Engineer: The target is a Calx-beta domain-containing protein from Bacteroidota. The site lies mostly on its beta strands, and the binder is a 64-residue minibinder.

Target sequence: MRSLRSYLLIGLTLSLTIALFSCSKSKDNPGPGPGQPGNKTMKFTLTTTGLQAADDFSLTVTGSDIQATATTLFKVNGILQNNQKVITISKAQLMAGQVVIETLPLYTVSISAGGFSGTAGHSFTFKLEPVINGAAQTVVNKTITTTAYADTFTFN

Starting binder: SRRESIRRIFEKYGYDEEAARIFLAADPSGVSLEDIDRALAPFRFGTPELQRELVRTLARALRQ

Here is the predicted structure of the unmutated complex.
């Protein structure tokens, strides 16, 4: 009789502990969504198709946390870019394969892309796949010809 | 001087004086000349309007 009552008290305490862990709101609220104030983790997957040595193409990437105090903002293909508030993605990197940019918690990211096909009748394509706090965003697809291309994409 | 070196990069890529003034007003002291050169190169054949748009984007990011 007395041991059963003891087990009930231990079980109740254990259940309260489990319930507190299970009710963590920080796990169920992954932070601000796209366009909302606050810092977000972002991921940008960059690919090109048909990019050749004679072509011109590269990107300039910048950003800021909401307090504008961070100086290390980006990883490129898993490599942290220490103390670089502005990074560039080269033609050589894009010709070598896809480039994945991951951010530390940032409020804004600006991606500026520019270039042209170096050969008459030749074009190549550029794709940018953004993800903000795990939510996929609208994919950017561009066909780049001998006409000079330039565009800026901003993600908040 | 560093400011003169930055102006030479802008001239090299055909950016106008207004674009250079916008960039220098942002006080880009924490950015290497090599990084500035790489950042400006993509728009060297852009219109003055597109070049100034890139420069405004950089200025906002680099504001101290």

Analyst: Every structure and binding effect here is computed, not measured. The best design so far is the template, and each new design is built on it and compared with it.

Engineer: What do the binder mutations G46->A and A61->N do?

Analyst: Predicted affinity rises sharply, and both enter the template. In helix 4, N61 keeps alanine's contact with target T62, adds a hydrogen bond to it and reaches G63. Loop residue A46 grazes target A150, where glycine had no steady contact. Their contributions can't be separated.

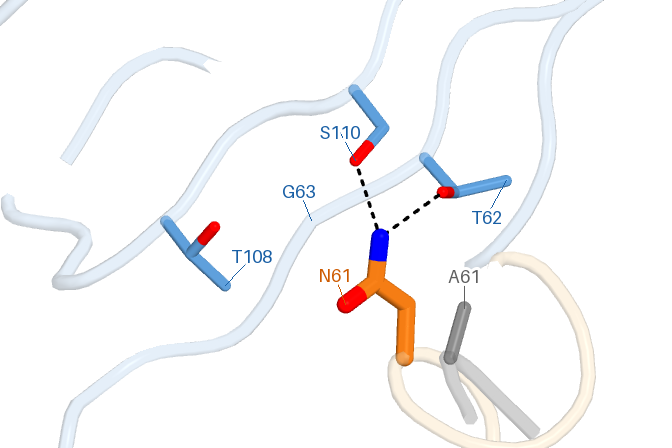
A61->N, old side chain gray and new orange, with target T62, G63, T108 and S110 in blue. The close-ups each come from a single predicted structure, whose polar contacts are dashed; a bond that most other predictions lack is treated as absent in the text.

Engineer: And A39->Y, in helix 3?

Analyst: The modelled interface improves greatly, making this the template. The backbone hydrogen bond to target T60 remains, and the ring now rests against target V86, probably burying hydrophobic surface that alanine couldn't reach.

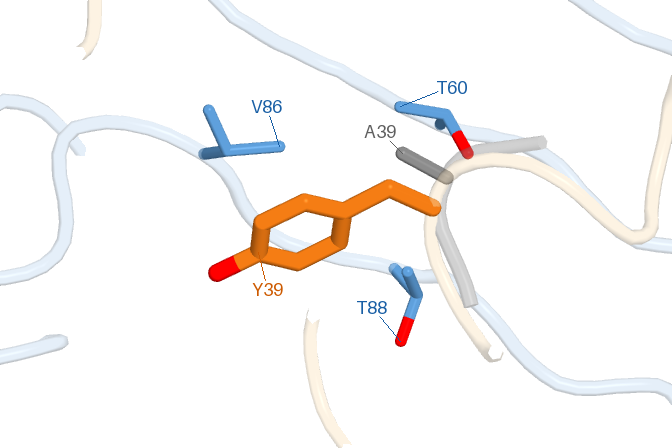
A39->Y with target T60, V86 and T88.

Engineer: What about R44->N with E53->Y?

Analyst: The pair is predicted to be very harmful. In the loop, asparagine can't replace R44's salt bridge to target D56, while E53 in helix 4 only brushed target T152. The lost charge is a plausible cause, but the binder can't be reliably placed, and neither mutation is isolated.

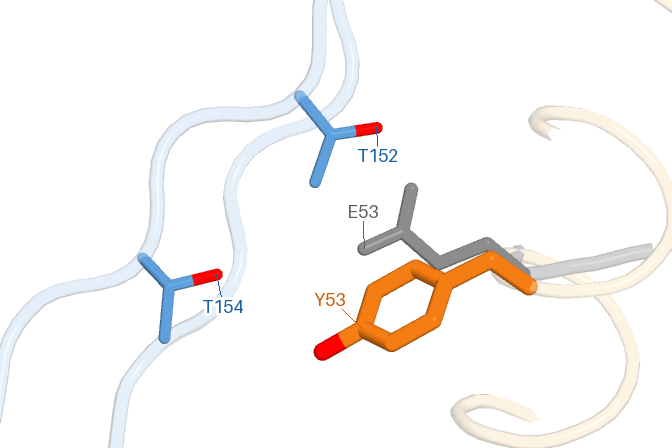
E53->Y overlaid on the template's pose, with target T152 and T154.

Engineer: P42->Q together with N61->L?

Analyst: Predicted affinity falls steeply, with no dependable pose. The loop's P42 sat against target S58 and L59, and N61 hydrogen-bonded to target T62 and the G63 backbone. Losing either proline's rigidity or asparagine's amide could matter.

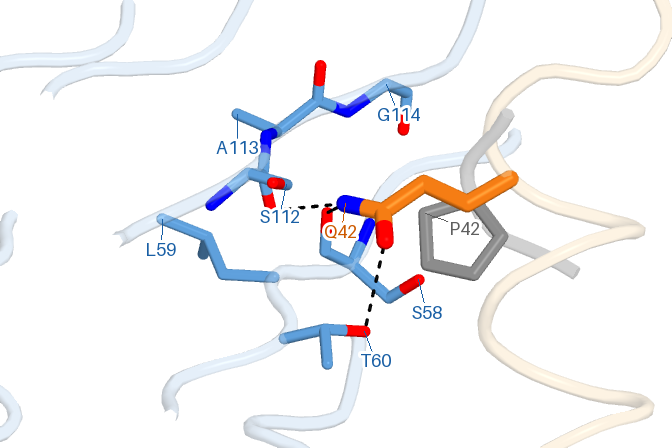
P42->Q with target S58 to T60 and S112 to G114.

Engineer: How does L50->F fare, in helix 4?

Analyst: It is far inferior by the score. Leucine lay against target A150. A rigid ring may not fit there, though the new pose is too uncertain to tell.

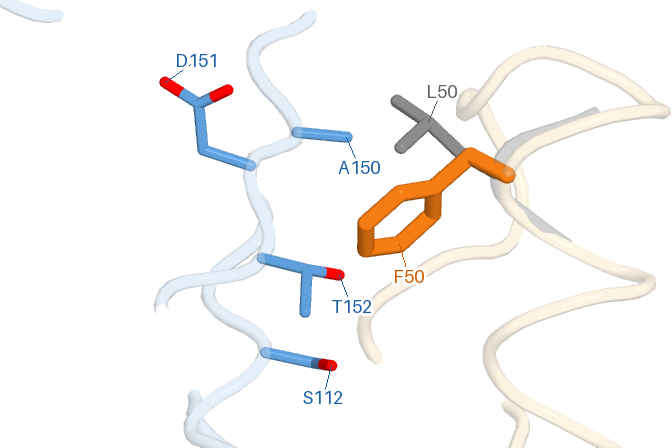
L50->F overlaid on the template's pose, with target S112 and A150 to T152.

Engineer: Y39->H plus F43->W?

Analyst: The modelled interface deteriorates badly, leaving no trustworthy pose. Y39 covered target V86, and the loop's F43 nestled among target S112, A113, A150 and D151. Histidine may be too polar, tryptophan too large, or both.

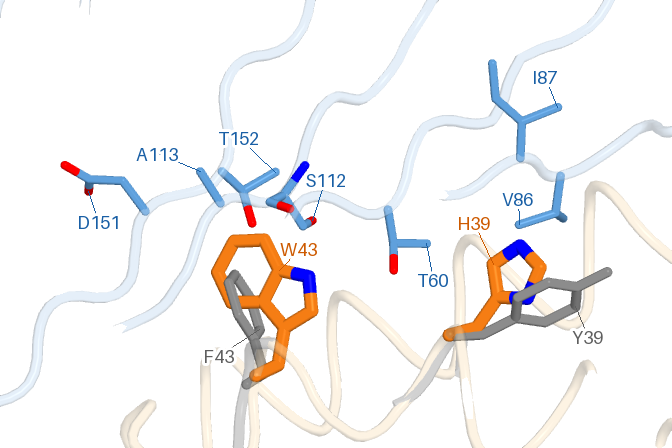
F43->W and Y39->H overlaid on the template's pose, with target T60, V86, S112 and D151.

Engineer: And Y39->L with T57->A?

Analyst: Predicted affinity decreases greatly. The ring against target V86 is gone, as is a helix 4 threonine that skimmed target T62 and S110. With the binder's placement uncertain, the cause stays open.

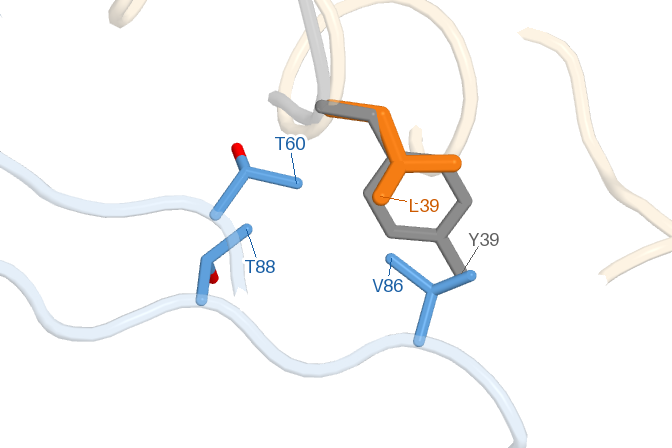
Y39->L overlaid on the template's pose, with target T60, V86 and T88.

Engineer: What does T57->L do?

Analyst: It is predicted to be very harmful. Leucine presses on target T62, which threonine hardly reached, and binder Y39 gains a hydrogen bond to the target's V86 backbone. These contacts don't explain the loss.

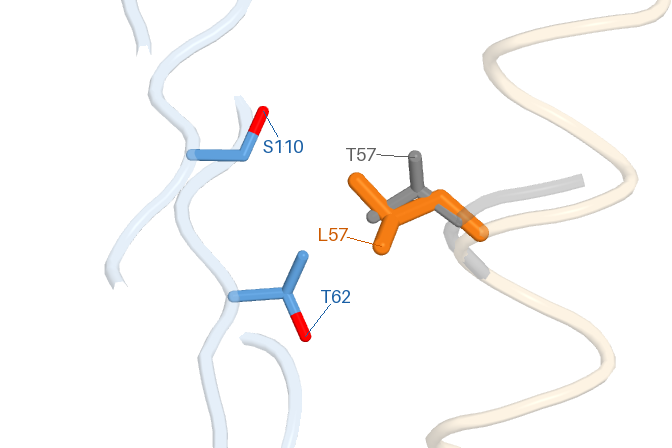
T57->L with target T62 and S110.

Engineer: Y39->F?

Analyst: Predicted affinity falls. Phenylalanine keeps the backbone bond to target T60 and the contact with V86, and adds T88. Tyrosine's hydroxyl therefore seems useful, though its contacts don't show why.

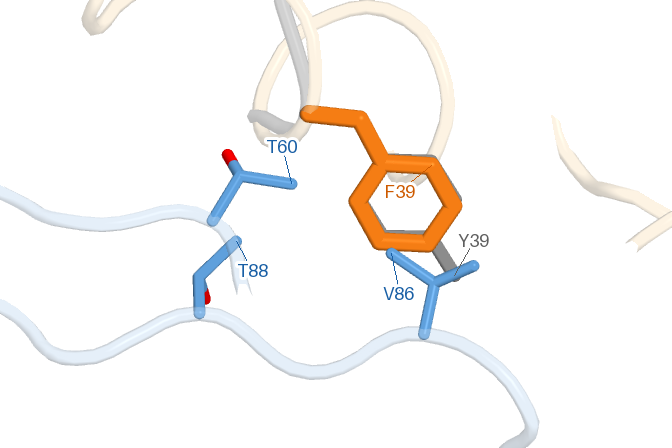
Y39->F with target T60, V86 and T88.

Engineer: What about Y39->A with L50->R?

Analyst: Predicted affinity increases, and this becomes the template. Alanine gives up target V86 but keeps the backbone bond to T60. Like leucine, R50 lies against target A150, but it also hydrogen-bonds to that backbone and forms a salt bridge with target D151. Restoring A39 alone would recreate an earlier, inferior template, so the gain points to arginine.

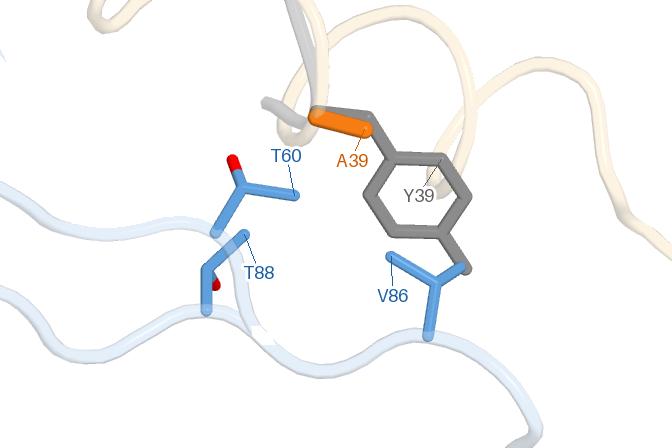
Y39->A with target T60, V86 and T88.

Engineer: F43->Y combined with N61->V?

Analyst: The design is far inferior by the score. Y43 hydrogen-bonds to target D151 and T152 but leaves S112, A113 and G114. V61 still meets target T62 and G63, adding S64 and T108. The binder shifts and loses its backbone bond to target T60, which may outweigh the new contacts.

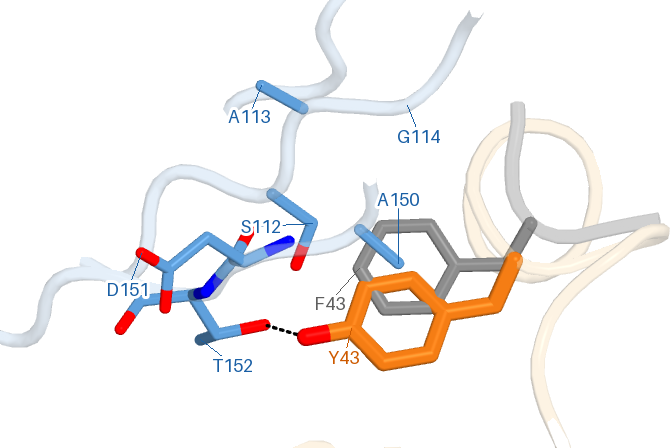
F43->Y with target S112 to G114 and A150 to T152.

Engineer: And V31->L with L62->F?

Analyst: The modelled interface deteriorates markedly. Loop residue L31 settles on target V86, which valine only grazed, while F62 in helix 4 keeps V86 but loses leucine's contact with target K85. Binder N61 also leaves target T62. Two larger side chains may crowd this edge.

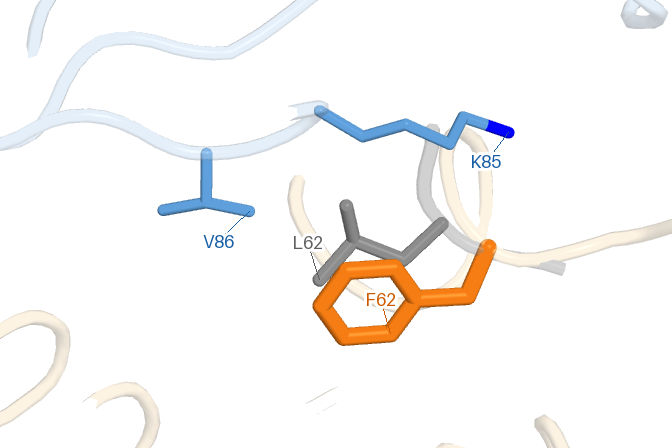
L62->F with target K85 and V86.

Engineer: D35->Y, in helix 3?

Analyst: Predicted affinity decreases sharply. Tyrosine retains aspartate's hydrogen bond to target Q84 and adds packing there, but binder R50 no longer rests on target A150. The bulk may disturb the fit elsewhere, though the contacts give no clear cause.

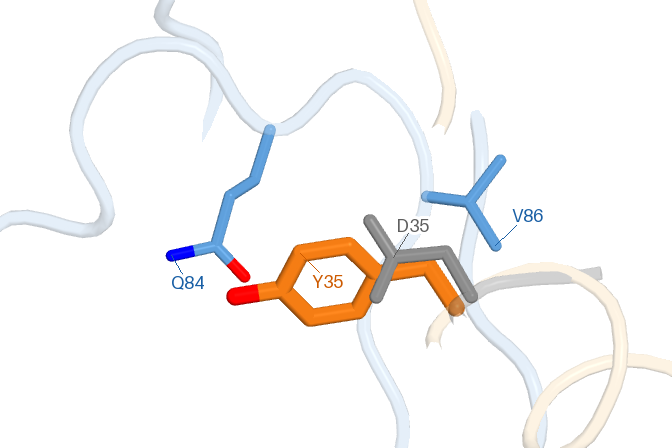
D35->Y with target Q84 and V86.

Engineer: What happens with F43->L?

Analyst: Predicted affinity falls a long way. Phenylalanine spanned target S112 to G114, A150 and D151, whereas leucine reaches only S112. The hydrogen bonds from A39 to target T60 and from R50 to target A150 also vanish, suggesting that the ring seats the whole binder.

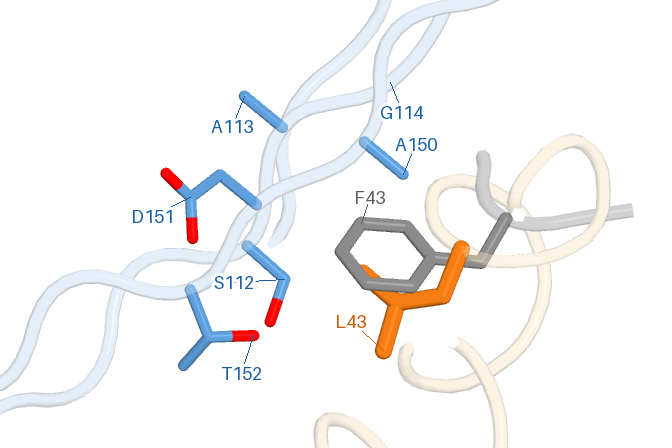
F43->L with target S112 to G114 and A150 to T152.

Engineer: F43->Y with R50->A?

Analyst: Together they are predicted to be very harmful. Y43 again hydrogen-bonds to target D151 and T152, but stops packing against A113 and D151. Alanine forfeits arginine's salt bridge and hydrogen bond, scarcely reaching target A150. Either mutation could be responsible.

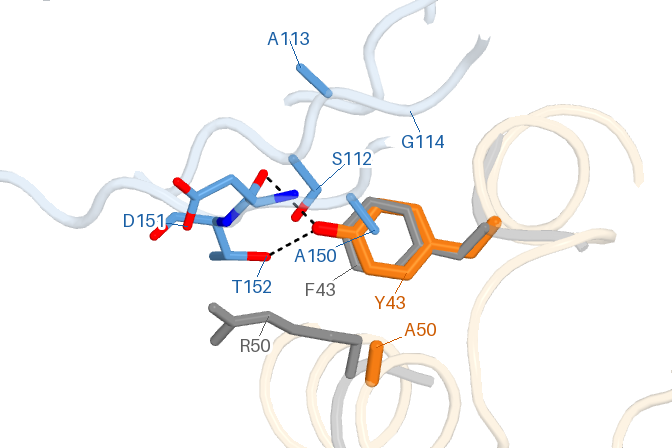
F43->Y and R50->A with target S112 to G114 and A150 to T152.

Engineer: And N61->V by itself?

Analyst: The modelled interface deteriorates severely. Valine keeps asparagine's contacts with target T62 and G63 and adds S110, but the binder loses its bond to target T60 and contacts with S58 and A113. A branched, nonpolar side chain may sit poorly on this polar patch.

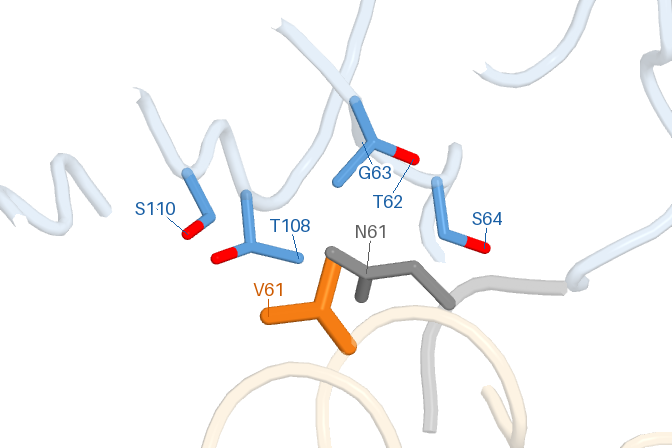
N61->V with target T62, G63, S64, T108 and S110.

Engineer: Which design is best overall?

Analyst: The one carrying G46->A, L50->R and A61->N, which is far superior to the start by the score and has a confidently predicted interface.

Its sequence: SRRESIRRIFEKYGYDEEAARIFLAADPSGVSLEDIDRALAPFRFATPERQRELVRTLARNLRQ

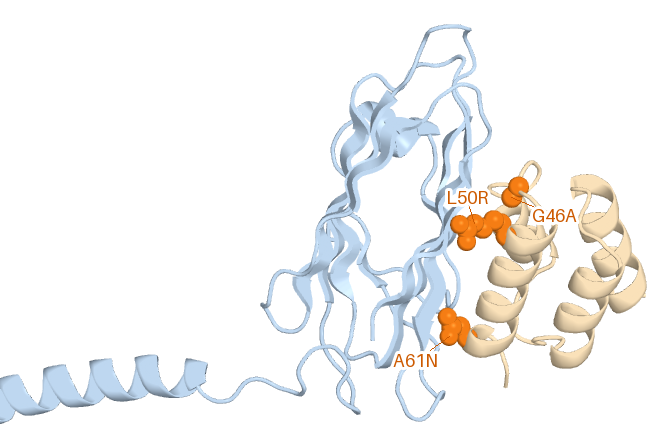
The final complex, target pale blue and binder pale orange, with side chains that differ from the start as orange spheres.

Engineer: So what does this target want from a binder?

Analyst: The predictions favor phenylalanine at binder position 43, bridging the target strands around S112 and D151. Around it, they favor arginine at 50 for target D151 and asparagine over valine at 61, beside target T62 and G63. The best design also keeps R44 paired with target D56, P42 against target S58, D35 bonded to target Q84 and L62 on target K85 and V86, though of these only D35 is varied alone.

Position 39 supplies a backbone bond to target T60. Tyrosine is favored there alongside L50, but is untested with R50.

The predictions argue against leucine at 43 or 57, phenylalanine at 50 and tyrosine at 35. Extra local contacts count for little in these models when the binder loses its hold elsewhere on the strands.